# Nanobody Mutations Against a Macro Domain-Containing Protein

Target, a Macro domain-containing protein: MCKIKYVTGDLFSAPNQESLAHCVSEDLRMGKGIAVLFKKNFGRVDALKEQKKLTGECAILTHDRRFIYYLITKKKASQKPTYVSLRQSLEAMKCHCLENNVKRISLPRIGCGLDQLEWSKVSQILQDVFKQTDIALTVYSIL

Starting nanobody, numbered sequentially along the chain: EVQLVESGGGVVQPGGSLRLSCVASRIGSIIHAKAWYRQTPGNQRDWLATIYPNGVTFYADSVKGRFTVSRDNAKNTVYLQMNSLRPEDTALYYCRDPARSYWGQGTLVTVSS

Modelled complex:
């Protein structure tokens, strides 16, 4: 079983050793939701665009000896992700984590809220993708 | 530098089969996922299938049940088996390494009588 821990708090206050993840569209607009805060805190949108990642893939920044994962789950910001595209982008993130010995990832309730995926199904996908790894996931929410 | 070379395209009748190959230029590249796309003139490239190093696969609805992606790590090769081909499957087919955002040159598949 993958270890998933739930914390009420500010995702950006997570320990500096923990890598972060969130969902974005291929156009990397990051105009709403938590993506606005990722854009504000980490910037470097041009570097992400140069990676030319597609739906079902993952763009990556290195920041302070950790990684910031941008899960590409939809083509345009105005669209909705699917459980398939989310699962694929999580598989891409897992591959990078294993190659780079990443052990801890902090993330919001990805795919939920504005993207309208159900957390019960998303959390099951997280468990399935990471179940045979030693990677610990911490899910942050505000209130 | 890693390069991806697609092969196996050709002309086939409707209902026929073809197997496409994608060979990576370096042995180490087998640790990356590979994806198949296709492109018809005047259109964007459409995703078809992805295979991960652990063997997990995903398919677009348009090809599910007809196309199968597989890999042979010893040959550093990913395959796309295409069955029950239709005229609308006529396209230039590309292999992609999502981790590096590499594309191959493409291989042409023509389905016509």
């Amino acid at each position: 079983m993958c270890k998933i821990k739930y914390v009420t708090g500010d995702l950006f206050s997570a320990p500096n050793q923990e890598s972060l993840a969130h969902c974005v569209s291929e156009d990397l607009r990051m105009g709403k939701g938590i993506a606005v805060l990722f854009k504000k805190n980490f910037g470097r949108v041009d570097a992400l665009k140069e990676q030319k990642k597609l739906t079902g893939e993952c763009a990556i920044l290195t920041h302070d000896r950790r990684f910031i994962y941008y899960l590409i789950t939809k083509k345009k910001a105005s669209q909705k992700p699917t459980y398939v595209s989310l699962r694929q982008s999580l598989e891409a993130m897992k591959c990078h984590c294993l190659e780079n010995n990443v052990k801890r990832i902090s993330l919001p309730r990805i795919g939920c809220g504005l993207d309208q995926l159900e957390w019960s199904k998303v959390s099951q996908i997280l468990q399935d993708v990471f179940k045979q790894t030693d990677i610990a996931l911490t899910v942050y929410s505000i209130l | 530098e890693v390069q991806l070379v697609e092969s196996g395209g050709g002309v086939v009748q409707p209902g026929g089969s073809l197997r496409l190959s994608c060979v990576a230029s370096r042995i180490g590249s087998i640790i990356h996922a590979k994806a198949w796309y296709r492109q018809t003139p005047g259109n964007q490239r459409d995703w078809l299938a992805t295979i991960y190093p652990n063997g997990v696969t995903f398919y677009a609805d348009s090809v599910k049940g007809r196309f199968t992606v597989s890999r042979d790590n010893a040959k550093n090769t990913v395959y796309l088996q295409m069955n029950s081909l239709r005229p609308e499957d006529t396209a230039l087919y590309y292999c992609r390494d999502p981790a590096r955002s590499y594309w191959g040159q493409g291989t042409l598949v023509t389905v016509s009588s």

All structures here, and all verdicts on whether binding rises, falls or holds, are computed rather than measured.

## CDR2 and the target's helical face

Problem: Binder I31 grazes target E99, and binder Y52 hydrogen-bonds to target Q88's backbone and rests on E91. Binder R96 hydrogen-bonds to target K52's backbone, lies against L54 and forms a salt bridge with E57. What do I31T, Y52N and R96L do together?

Solution: They bring a large predicted loss, so the starting design remains the parent, the best design so far. No reliable binding pose emerges. Losing both an aromatic ring and a charge pair is a plausible cause.

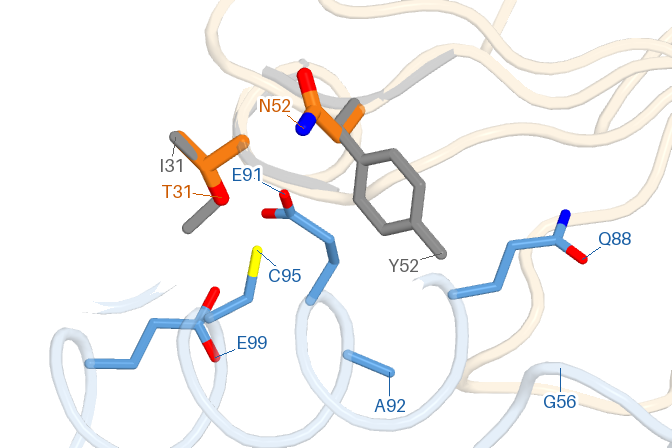
Y52N and I31T are laid onto the parent's pose near target Q88, E91 and E99, with old side chains gray, new ones orange and target residues blue. In every panel, a dashed line is a polar contact in that particular model; the description keeps to bonds found in a majority of the models.

Problem: Binder I31 skims target E99, binder Y52 contacts target Q88 and E91, and binder S101 hydrogen-bonds to target Q51's backbone. How do I31L, Y52F and S101G fare?

Solution: The variant comes out far ahead in the prediction and becomes the parent. F52 nestles against target E91, A92 and C95, while L31 and G101 make no lasting target contact. A ring without its hydroxyl may suit this partly nonpolar patch better, though no single mutation can take the credit.

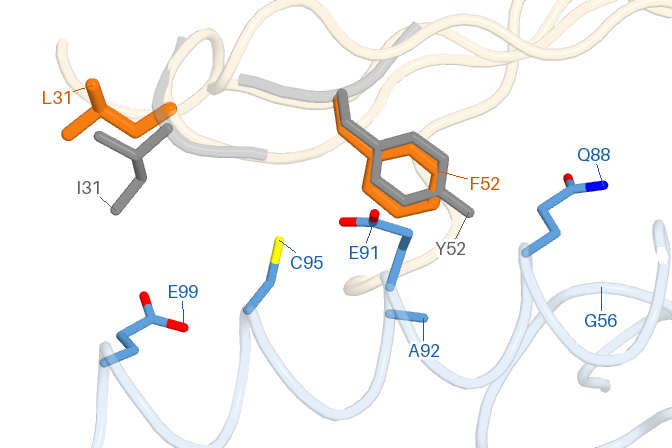
Y52F and I31L appear with target E91, A92, C95 and E99.

Problem: Binder P53 rests on target C95, while binder V56 and A99 only brush target E91 and K53, respectively. What follows from P53F, V56H and A99Q?

Solution: A predicted loss follows, and the parent stays. Binder H56 and N54 hydrogen-bond to target E91, and binder Q99 to target K53 and E99, but F53 loses steady contact. The new bonds may not repay the loss of proline's packing and loop rigidity.

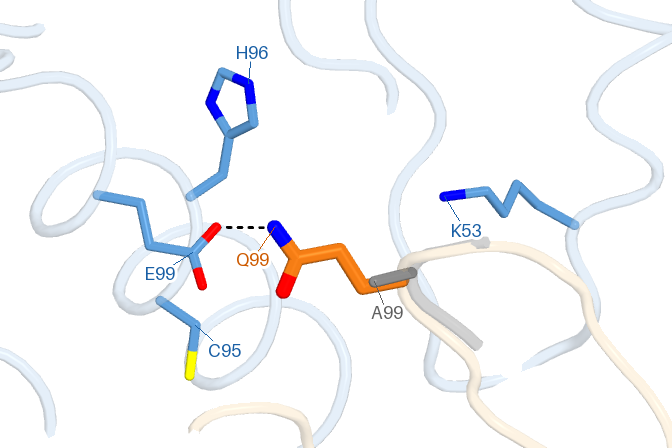
A99Q is shown with target K53, C95 and E99.

## Between target E57 and Q88

Problem: Binder T50 grazes target Q88, binder F58 lies across target R87, Q88 and E91, and binder R96 holds target K52, L54 and E57. What is the effect of T50D, F58H and R96M?

Solution: The variant falls far behind in the prediction and cannot be placed confidently. Methionine cannot form arginine's salt bridge, and histidine offers less nonpolar surface than phenylalanine, so both patches probably suffer.

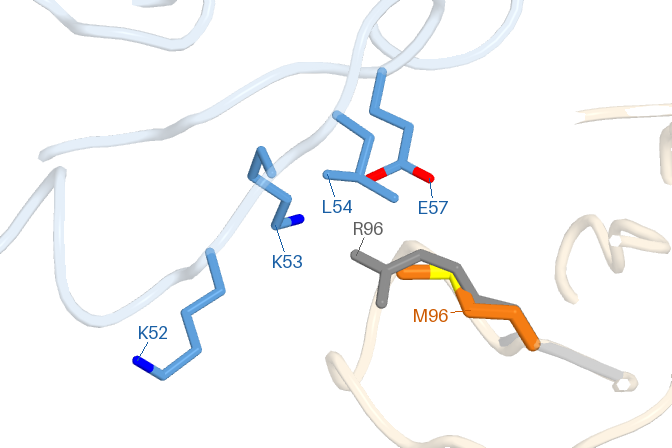
R96M is overlaid on the parent's pose beside target K52, L54 and E57.

Problem: Binder H32 hydrogen-bonds to target E99, binder N54 brushes target E91 and K94, and binder F58 covers target R87, Q88 and E91. Where do H32K, N54D and F58T lead?

Solution: They lead to a large predicted loss. The binder shifts: K32 meets target C95, D54 pairs with target R87, and T58 touches target V84. Binder W47 leaves target Q88, and binder P53 leaves target C95. Threonine may be too small to preserve the seating that the ring provides.

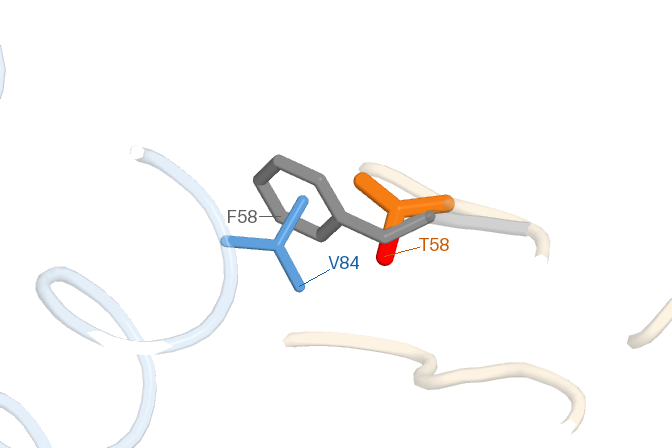
F58T appears near target V84, with the parent laid onto the new pose.

Problem: Binder F58 spans target R87, Q88 and E91, binder R96 engages target K52, L54 and E57, and binder A99 skims target K53. What happens with F58N, R96H and A99G?

Solution: The predicted loss is large, with no dependable pose. Asparagine lacks the ring's broad surface, and histidine, shorter than arginine and mostly neutral, is probably a poor partner for target E57.

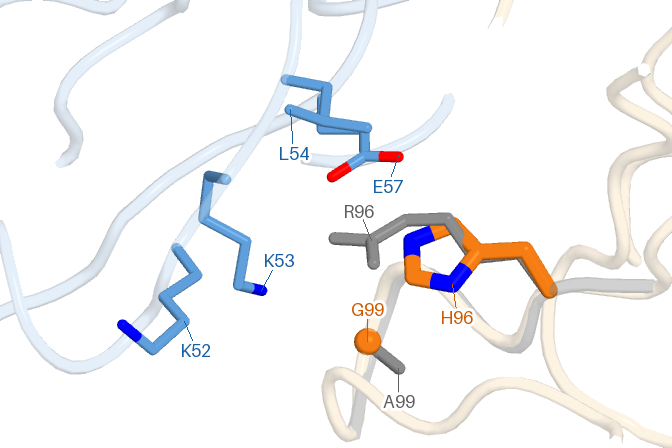
R96H and A99G are laid onto the parent's pose near target K53, L54 and E57.

Problem: Binder F52 sits against target E91, A92 and C95, binder V56 grazes target E91, and binder R96 pairs with target E57. How do F52S, V56E and R96Y compare with the parent?

Solution: This variant comes out far behind in the prediction, and its placement is uncertain. Besides removing the F52 ring and the R96 charge, it may put a repelling glutamate beside target E91.

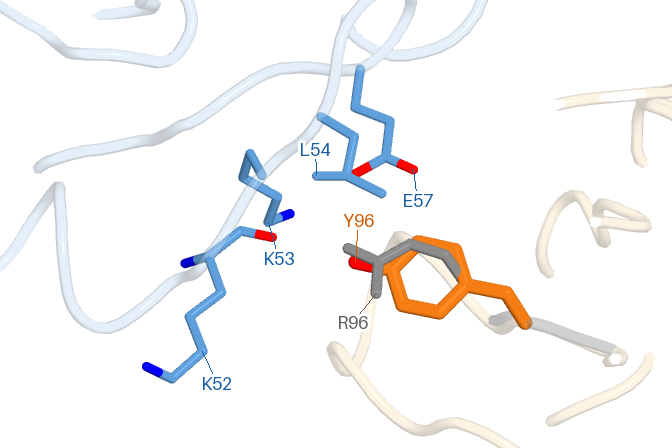
R96Y is superimposed on the parent's pose by target K52, L54 and E57.

Problem: Binder P98 rests on target E57 and hydrogen-bonds through its backbone to target K53. Binder F52 covers target A92 and its neighbours, and binder R96 bridges to target E57. What comes of F52V, R96Y and P98F?

Solution: The result is a large predicted loss without a trustworthy pose. Valine probably underfills the helix patch, while two aromatic rings may crowd target E57 without balancing its charge.

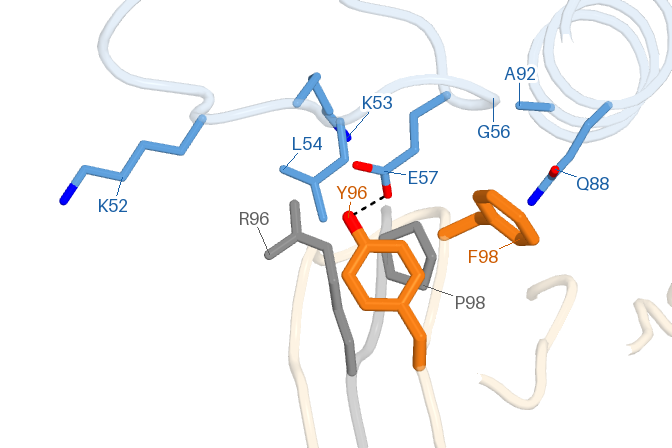
P98F and R96Y are drawn with target K53, L54 and E57.

## The binder's loops along target R87 to E99

Problem: Binder F52 lies on target E91, A92 and C95, binder P53 on target C95, and binder F58 on target R87, Q88 and E91. What do F52M, P53A and F58S change?

Solution: They put the variant far behind in the prediction, with no settled pose. Binder R96 is still present, which suggests that it cannot hold the interface once CDR2 loses both aromatic rings and its proline.

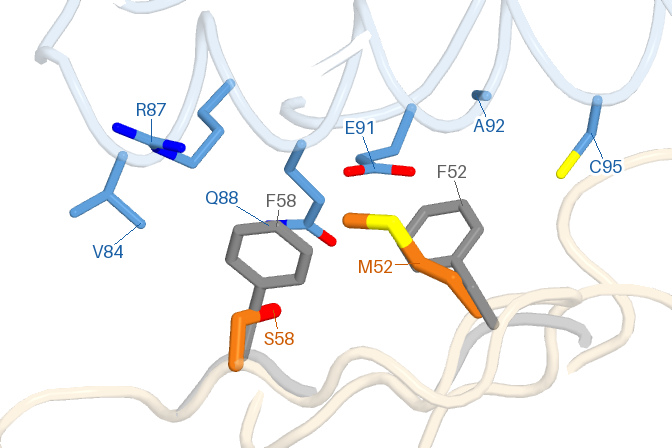
F52M and F58S are laid onto the parent's pose near target R87, Q88, E91 and A92.

Problem: Binder H32 hydrogen-bonds to target E99, binder T50 brushes target Q88, and binder P98 contacts target K53 and E57. How do H32K, T50H and P98S perform?

Solution: They yield a predicted gain, and all three carry forward into a new parent. K32 forms a salt bridge with target E99, and H50 hydrogen-bonds to target Q88. S98 stays against target E57 but lacks the backbone bond to K53, while binder V56 settles onto target E91. Better polar pairing along the helix is a likely reason, although no mutation is tested alone.

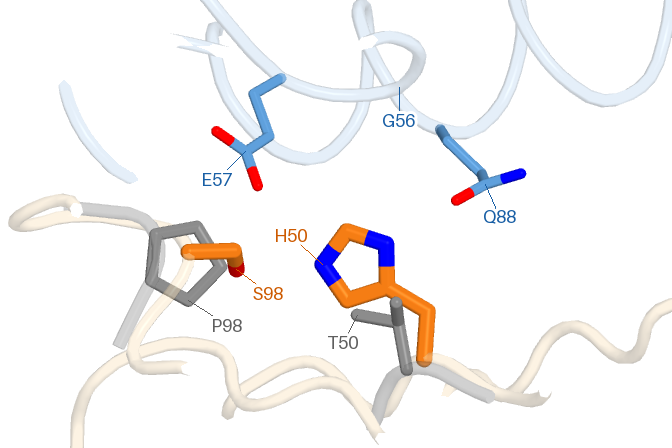
P98S and T50H appear with target G56, E57 and Q88.

Problem: Binder F52 now rests on target Q88, E91 and A92, binder V56 on target E91, and binder S98 on target E57. What results from F52N, V56T and S98D?

Solution: A large predicted loss results, leaving the pose unresolved. Small, polar asparagine probably cannot replace the ring's packing, and aspartate may repel target E57.

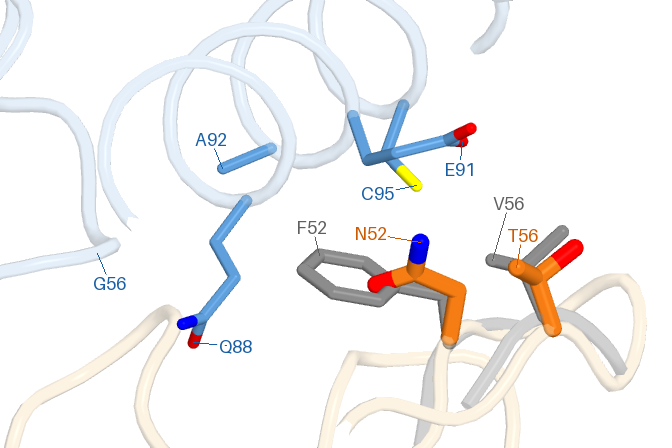
F52N and V56T are overlaid on the parent's pose by target Q88, E91 and A92.

Problem: Binder K34 has no consistent target contact, binder P53 touches target C95, and the backbone of binder A99 hydrogen-bonds to target K53. What do K34A, P53I and A99I do?

Solution: The variant is about level in the prediction, so the parent stays. Neither A34 nor I53 holds a target contact, but I99 keeps the backbone bond and reaches target A92 and C95. Nonpolar packing gained by one loop may offset that lost by the other.

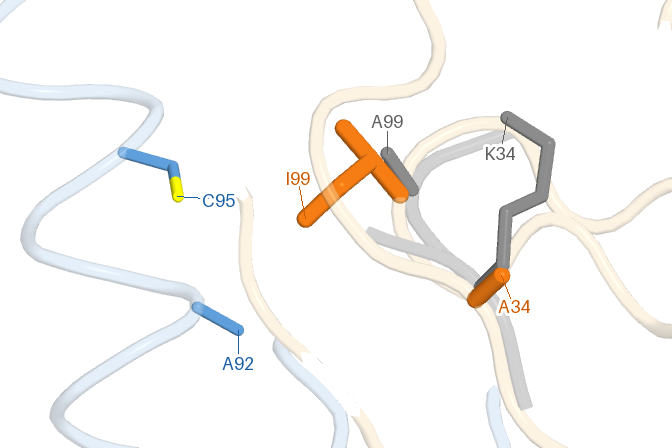
A99I and K34A are shown with target A92 and C95.

## CDR1 and target E99

Problem: Binder K32 and R96 form salt bridges with target E99 and E57, respectively, and binder F52 covers target Q88, E91 and A92. How do K32I, F52G and R96N fare?

Solution: The prediction leaves them far behind, with no convincing pose. Removing two charge pairs and the whole F52 side chain probably leaves too little to orient the binder.

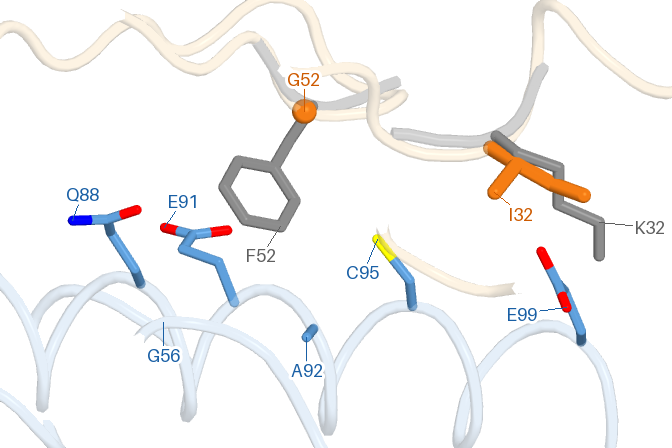
F52G and K32I are laid onto the parent's pose near target E91, A92 and E99.

Problem: Binder K32 pairs with target E99, binder F52 lies against target Q88, E91 and A92, and binder P53 meets target C95. What happens with K32S, F52L and P53L?

Solution: The predicted loss is large. In a shifted pose, S32 grazes target C95, L52 rests only on target E91, and L53 has no steady partner. Binder R100 picks up target E99, but binder W47, V56 and F58 lose target Q88, E91 and R87, respectively. Nonpolar character alone seems insufficient at position 52, where a flat ring may matter.

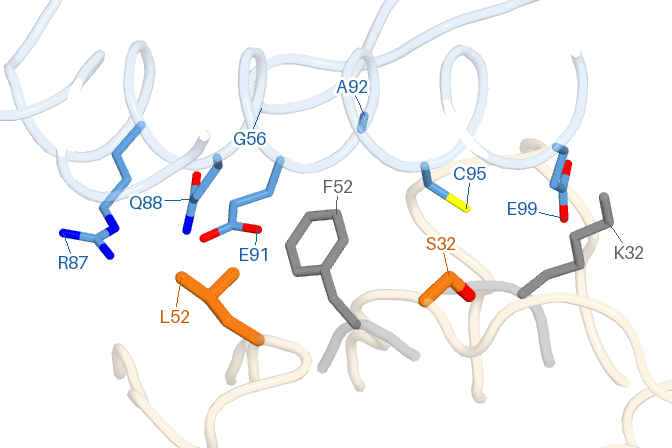
F52L and K32S appear with target E91, C95 and E99.

Problem: Binder K32 bridges to target E99, binder V56 leans on target E91, and binder A99 bonds through its backbone to target K53. Where do K32Y, V56T and A99Q leave the design?

Solution: Predicted binding is essentially unchanged, and the parent is kept. Y32 lies against target E99 and hydrogen-bonds to it, T56 only skims target E91, and Q99 keeps the backbone bond while reaching target C95. A hydrogen bond plus packing may stand in for the salt bridge.

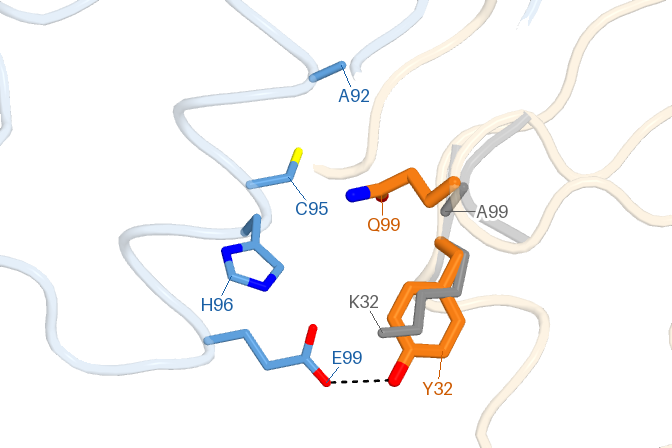
A99Q and K32Y are drawn with target C95 and E99.

Problem: Binder K32 pairs with target E99, while binder H50 and A99 hydrogen-bond to target Q88 and K53, respectively. What is the effect of K32L, H50T and A99I?

Solution: The variant comes out behind in the prediction. T50 still bonds to target Q88, and I99 adds packing against target A92 and C95. However, L32 loses target E99, and binder V56 no longer packs against target E91. Leucine's inability to bond with a carboxylate is a plausible contributor.

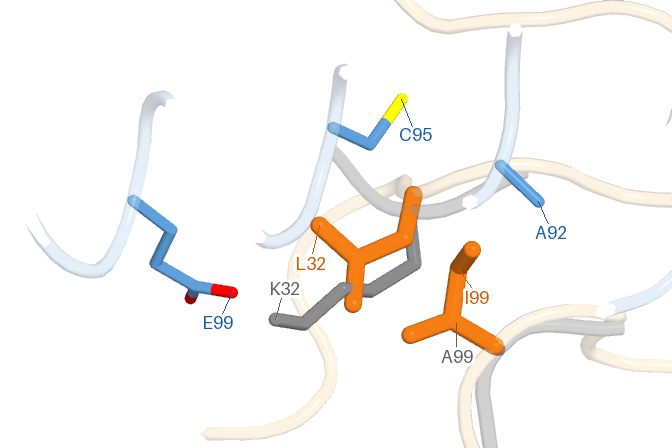
A99I and K32L are shown beside target A92, C95 and E99.

## CDR2 around target E91

Problem: Binder F52 covers target Q88, E91 and A92, binder N54 hydrogen-bonds to target E91, and binder S98 touches target E57. What do F52R, N54Q and S98R bring?

Solution: They bring a large predicted loss, and no pose is reliable enough to show why. Although target glutamates lie near both new arginines, these long, charged side chains may fit poorly in closely packed sites.

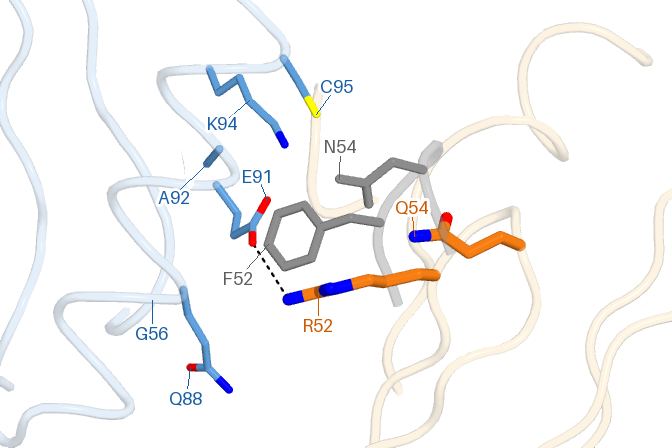
F52R and N54Q appear with target Q88, E91, A92 and K94.

Problem: Binder F52 and F58 together cover target R87, Q88, E91 and A92, and binder P53 rests on target C95. How do F52G, P53R and F58M turn out?

Solution: The variant ends up far behind in the prediction, with its position uncertain. Losing both aromatic rings probably strips away packing, while adding glycine and removing proline may loosen the loop.

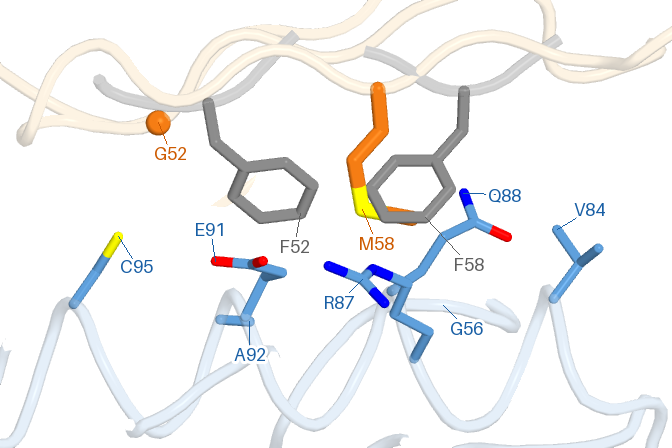
F58M and F52G are drawn with target R87, Q88, E91 and A92.

## The whole interface

The best design overall carries I31L, H32K, T50H, Y52F, P98S and S101G. It shows a large predicted gain over the start, with a confidently modelled interface.

Final sequence: EVQLVESGGGVVQPGGSLRLSCVASRIGSILKAKAWYRQTPGNQRDWLAHIFPNGVTFYADSVKGRFTVSRDNAKNTVYLQMNSLRPEDTALYYCRDSARGYWGQGTLVTVSS

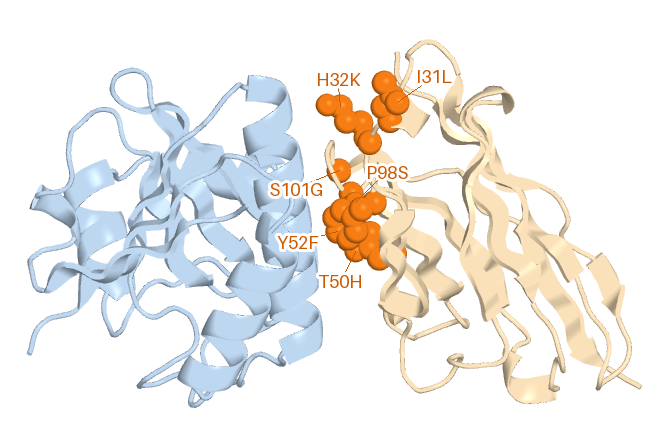
The final complex shows the target in pale blue and the binder in pale orange, with side chains that differ from the start as orange spheres.

Because the mutations come in groups, each position's role is an inference. The predictions favor phenylalanines at binder positions 52 and 58, lying against the target helix from R87 to A92. They also favor arginine at binder position 96, whose length and charge let it engage target K52, L54 and E57 together. Binder Y37 and W103 on target L54, and binder W47 on target Q88, add framework packing, though they are never varied.

Around this core, the predictions favor polar partners for the target's side chains: lysine or another hydrogen-bond donor at binder position 32 for target E99, and a residue such as histidine at binder position 50 for target Q88. Small proline or serine suits binder position 98, while position 99, which bonds through its backbone, accepts alanine, isoleucine or glutamine.

The predictions argue against non-aromatic residues at binder position 52, against replacing binder F58 or R96, and, less certainly, against bulk or charge at binder position 98 and acidic residues facing the target's glutamates.